An arginine just past two consecutive prolines marks this site on the bacterial UPF0102 protein A3G24_03390. A 78-residue minibinder meets the site with a strand and two helices. Every structure and change in binding here is computed, not measured.

Target sequence: MNRRGEAAESLAAAFLQARGLTVTERNYRCRFGEIDIVARDGATLVFVEVRRRKSDAFGGPAESITAAKRAKIIRAARHYLSRRRSAPPCRFDAVLIHGEPPRIEWIRNAFGE

Starting binder: MAKKKERERERVSDKELIKLFLFAVKYARDEFKKSDNPDEKEEIKEEMKYLMDQIFSLLEEEEREEEESRRRRRRRRR

## Step 1: Loop position 7

What does R7->I do, just before the binder's strand?

Predicted binding is unchanged, so the starting design stays. Arginine lies against target I107 and hydrogen-bonds to the A110 backbone, whereas isoleucine only grazes that stretch. Those contacts appear dispensable.

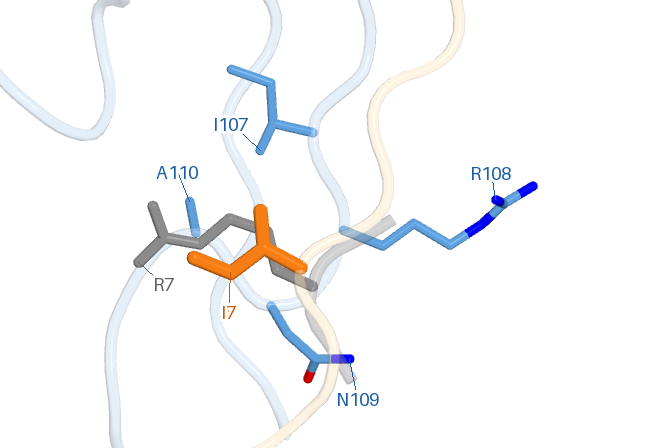
R7->I is shown with the old side chain gray, the new one orange, and target I107, R108, N109 and A110 blue. Throughout, dashed lines are the polar contacts of just the one model drawn; a bond that most other predictions lack is treated as absent in the text.

## Step 2: Helix position 58

How does L58->I fare in the binder's second helix?

Computed binding goes down, and leucine stays. Leucine rests on target P101. Isoleucine branches nearer the backbone and may fit less well, but the mutant cannot be placed reliably, leaving the cause uncertain.

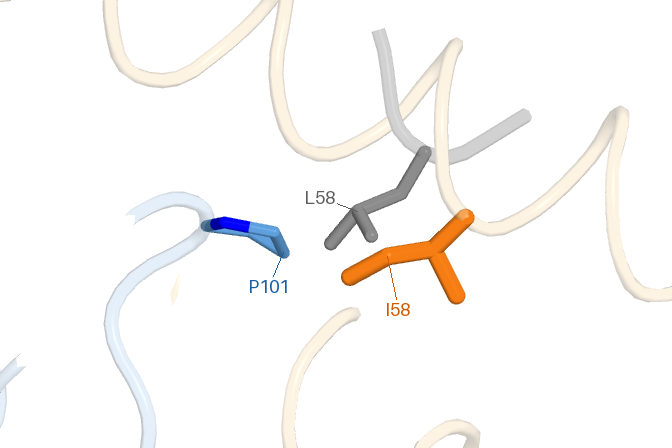
L58->I is shown beside target P101.

## Step 3: Helix position 31

What follows from E31->F in the binder's first helix?

The mutation is predicted to be neutral and is not kept. Glutamate skims target R4 and R26, while phenylalanine settles against R26. This added contact seems to bring no net benefit.

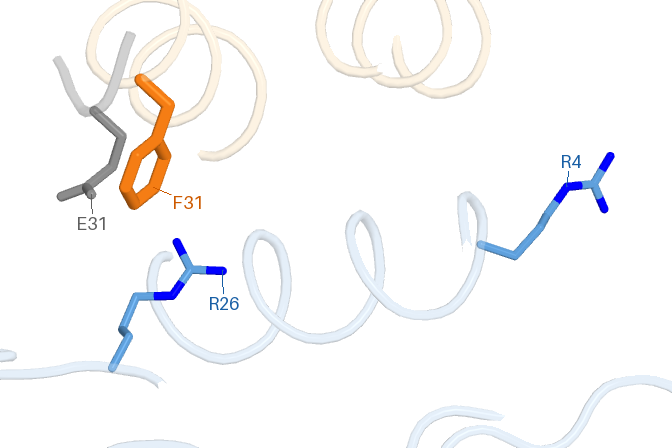
E31->F appears with target R4 and R26.

## Step 4: Helix position 17

Does L17->M, also in the first helix, make a difference?

Predicted binding is improved, making this the best design so far. Methionine keeps leucine's contact with target R103 and also reaches I104, perhaps because its unbranched chain is more flexible. Binder E61 gains a salt bridge to target R103, although contacts with target A7, S10 and Q17 are lost.

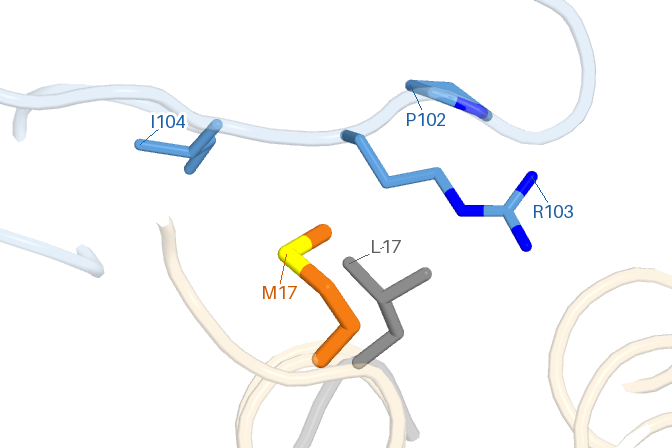
L17->M is drawn with target P102, R103 and I104.

## Step 5: Helix position 54

What happens with Q54->Y in the second helix?

Computed binding goes up sharply, and the mutation is carried forward. Glutamine already touches target P101 and P102. Tyrosine covers both plus E100, and hydrogen-bonds to E100 in place of binder Y50. Aromatic rings sit well against proline, so a ring tipped with a hydroxyl plausibly suits this loop twice over.

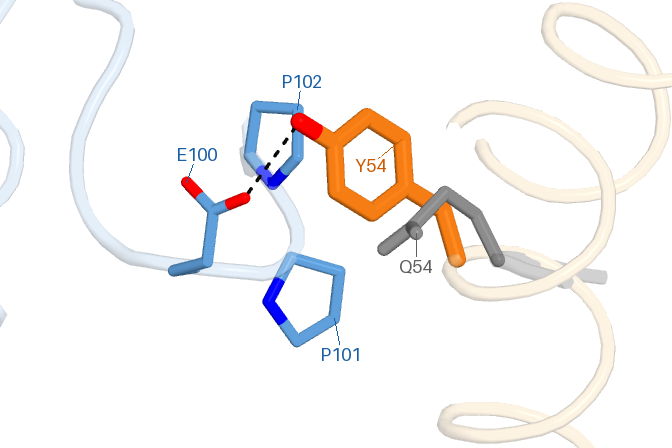
Q54->Y is shown at target E100, P101 and P102.

## Step 6: Loop position 7

How does R7->K, which preserves the charge, compare?

It is predicted to be neutral, and arginine stays. Lysine touches target I107 and A110 without arginine's hydrogen bond, and binder R9 loses its salt bridge to target E63. Neither polar link looks essential.

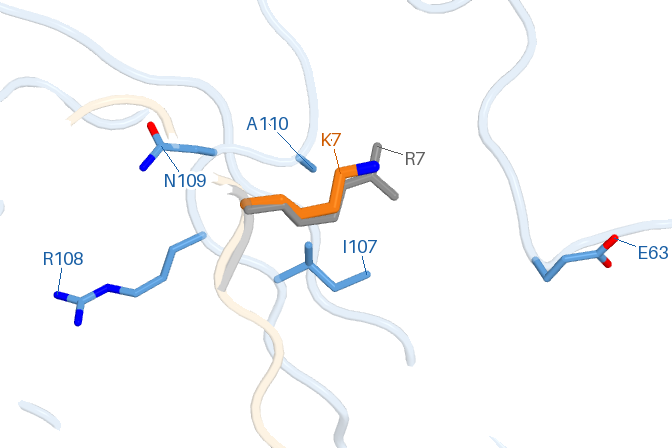
R7->K appears with target E63, I107, R108, N109 and A110.

## Step 7: Helix position 61

What is the effect of E61->Y in the second helix?

Predicted binding is greatly reduced, so glutamate stays. Its salt bridge to target R103 gives way to a glancing contact, and binder Y54 loses its hydrogen bond and packing with target E100. The charge pair may help hold this helix against the target loop.

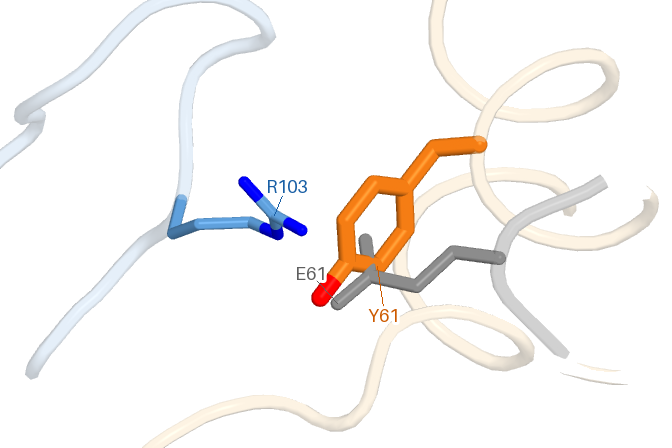
E61->Y is drawn beside target R103.

## Step 8: Helix position 47

Earlier in that helix, what does E47->F do?

The mutation is predicted to be strongly deleterious and is dropped. Glutamate hardly reaches target R3, whereas phenylalanine presses on target A7 and S10, and binder F23 gains contact with target A18. These gains do not explain the loss, though the bulky ring may shift how the binder sits.

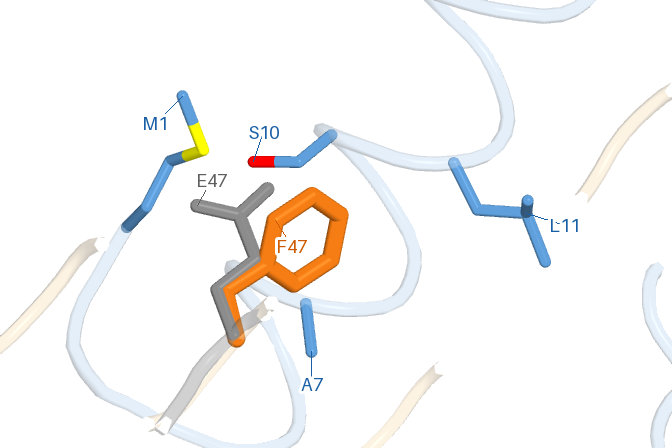
E47->F is shown near target M1, A7, S10 and L11, with the old binder overlaid on the new pose.

## Step 9: Helix position 54

What comes of exchanging a ring for a branched chain with Y54->I?

Computed binding goes down steeply, and tyrosine stays. Isoleucine touches only target P102, giving up P101 and the hydrogen bond to E100. Binder S57 also leaves target P101. Hydrophobicity alone seems unable to replace tyrosine's reach and hydroxyl.

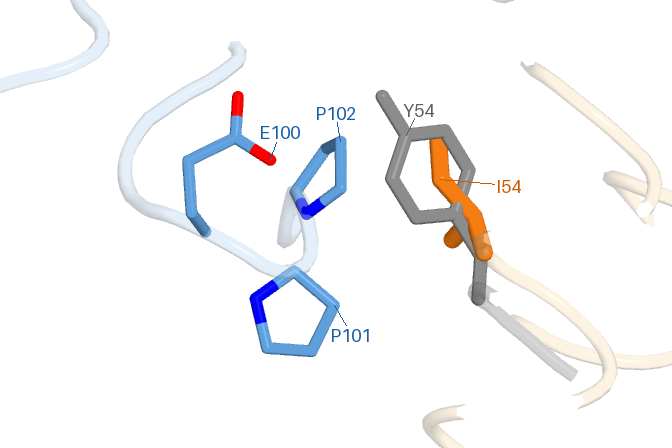
Y54->I appears with target E100, P101 and P102.

## Step 10: Helix position 14

How does D14->A, early in the first helix, turn out?

It is predicted to be beneficial and joins the best design so far. Aspartate's salt bridge to target R103 disappears, and alanine scarcely touches that residue. However, R103 gains a salt bridge with binder E65 and a hydrogen bond with the backbone of binder V12. Removing one partner may free the arginine for a better arrangement.

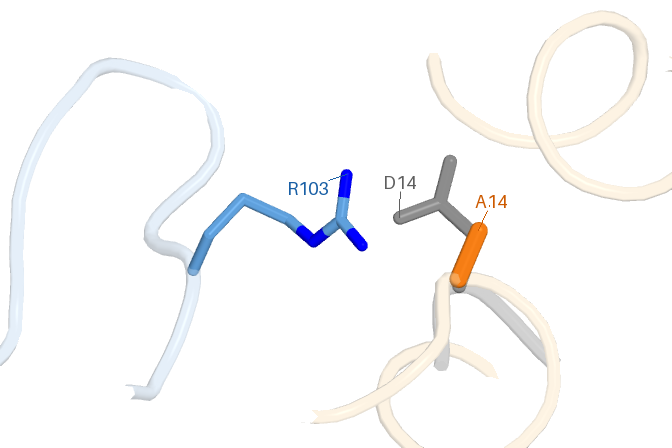
D14->A is shown beside target R103.

## Step 11: Strand position 9

Does R9->Q in the binder's strand matter?

Predicted binding is unchanged, and arginine is retained. Salt bridges to target E63 and E105 give way to a hydrogen bond with E105, while contact with target I107 persists. A neutral polar side chain apparently suffices.

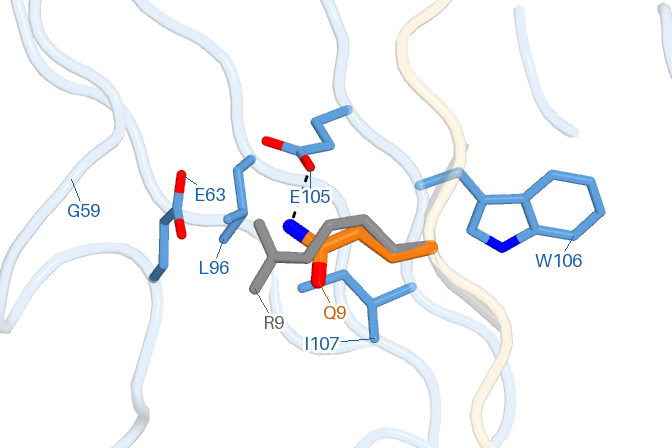
R9->Q is drawn among target residues including E63, E105 and I107.

## Step 12: Helix position 47

What does shortening the side chain with E47->D do?

Computed binding holds level, and the mutation is set aside. Glutamate now has no lasting target contact, while aspartate forms a salt bridge with target R3. That pair may be too exposed to water to add much.

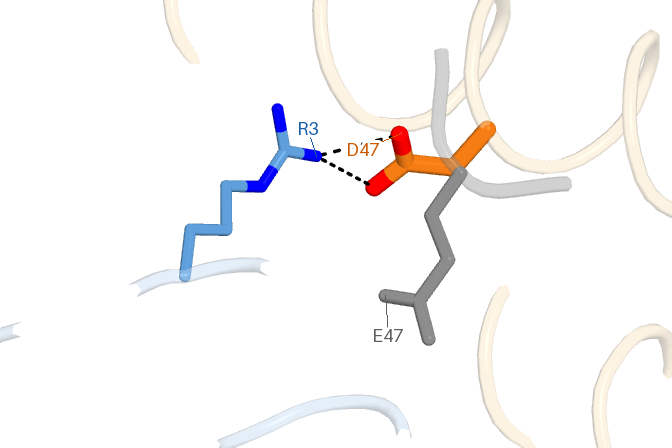
E47->D appears beside target R3.

## Step 13: Helix position 47

And what about the nonpolar alternative, E47->I?

This is predicted to be neutral, so glutamate remains. Neither side chain consistently engages the target. Charge seems unimportant here, which suggests that phenylalanine's problem is its size or shape.

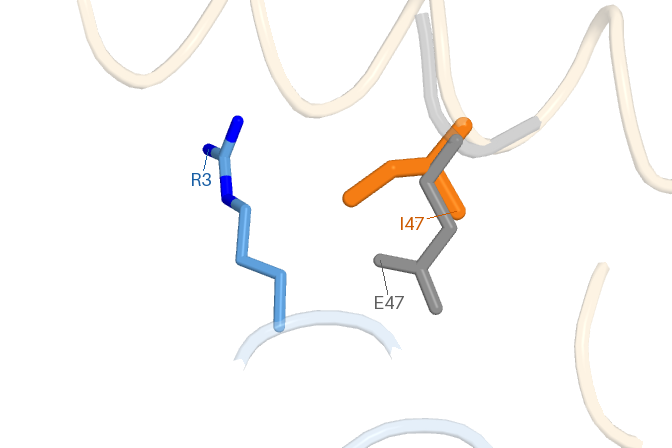
E47->I is shown with target R3.

## Step 14: Loop position 5

What results from K5->M, near the binder's amino terminus?

Predicted binding is unchanged, and lysine stays. Both residues lean on target N109, so a long, flexible chain seems to serve with or without a charge.

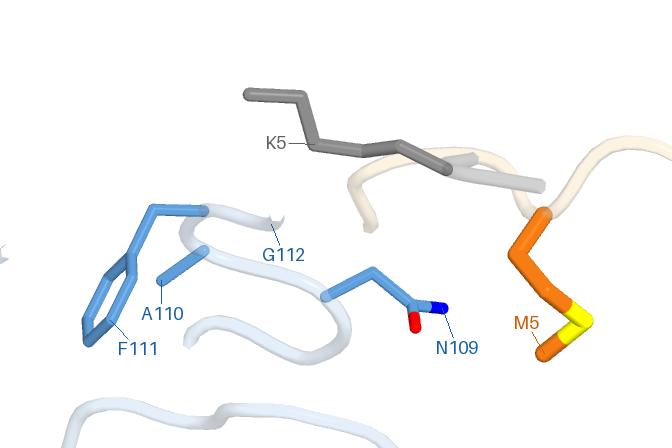
K5->M is drawn with target N109, A110, F111 and G112.

## Step 15: Helix position 54

How does the design respond to the acidic mutation Y54->E?

Predicted binding is sharply reduced, and tyrosine is kept. Glutamate retains contact with target P102 but loses E100 and P101, as isoleucine does. The missing ring and hydrogen bond probably explain both results, and repulsion from target E100 may add to this one.

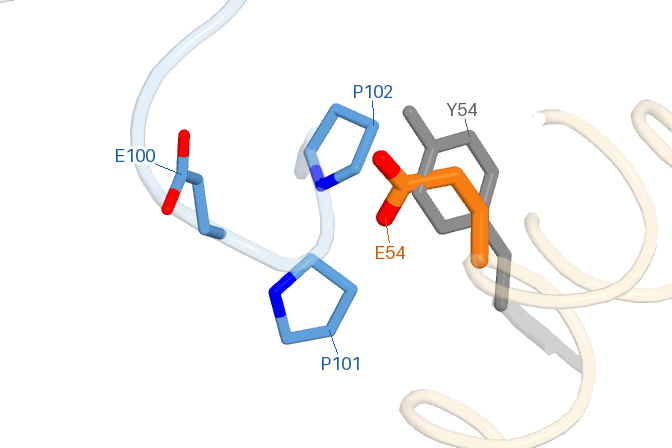
Y54->E appears at target E100, P101 and P102.

## Step 16: Helix position 16

In the first helix, what does E16->D change?

Computed binding stays about the same, and the mutation is not adopted. Either acid forms a salt bridge with target R19, suggesting that this pairing tolerates a shorter reach.

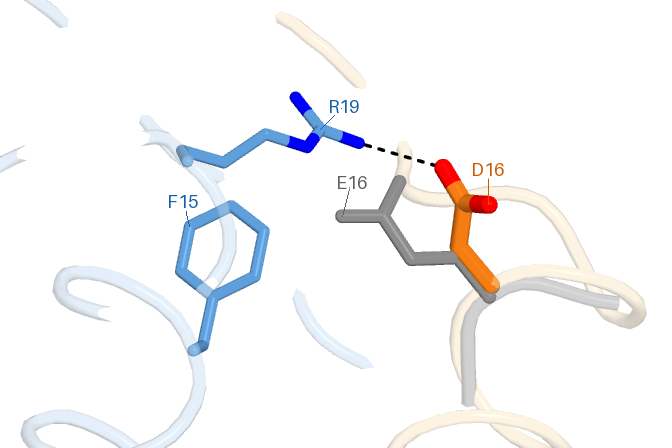
E16->D is shown with target F15 and R19.

## Step 17: Helix position 65

What does E65->W do, farther along the second helix?

It is predicted to be deleterious, so glutamate stays. The salt bridge to target R103 is lost, and tryptophan finds no stable contact in exchange. This supports the idea that the pairing contributes to the predicted gain from D14->A.

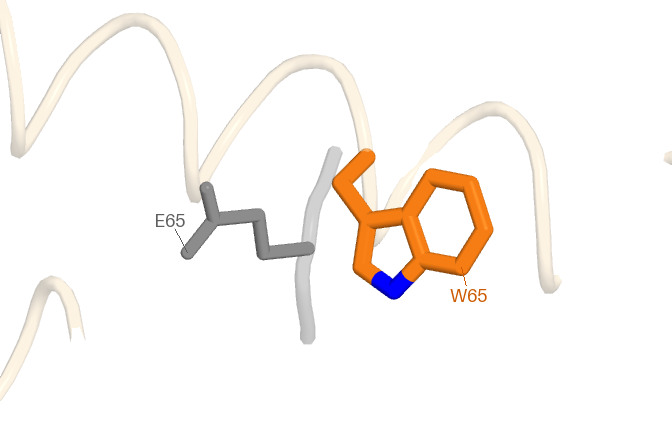
E65->W is shown with the old binder overlaid on the new pose and no target residue near enough to draw.

## What this target wants

The best design overall carries L17->M, Q54->Y and D14->A. Its predicted binding is greatly improved over the start, and its interface is modelled with confidence.

Final binder: MAKKKERERERVSAKEMIKLFLFAVKYARDEFKKSDNPDEKEEIKEEMKYLMDYIFSLLEEEEREEEESRRRRRRRRR

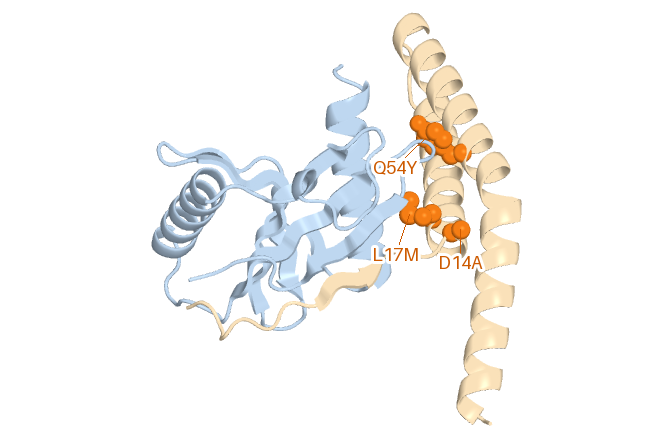
The final complex shows the target in pale blue, the binder in pale orange and the mutated side chains as orange spheres.

The predictions favor tyrosine at binder position 54, covering target P101 and P102 and hydrogen-bonding to E100, with leucine nearby at binder position 58. Around target R103, they favor a binder with flexible methionine at 17, small alanine at 14, and glutamates at 61 and 65, although only E65 keeps its salt bridge in the final model.

Other modelled contacts are untested by mutation. Binder E8, E10 and V12 pair backbones with target R108, W106 and I104, while binder L20 and F21 together cover the hydrophobic patch around target L11 and F15.

Binder positions 5, 7, 9, 16 and 31 tolerate the mutations tried without predicted gain. The predictions disfavor isoleucine or glutamate at 54, isoleucine at 58, and the aromatic replacements tried at 47, 61 and 65.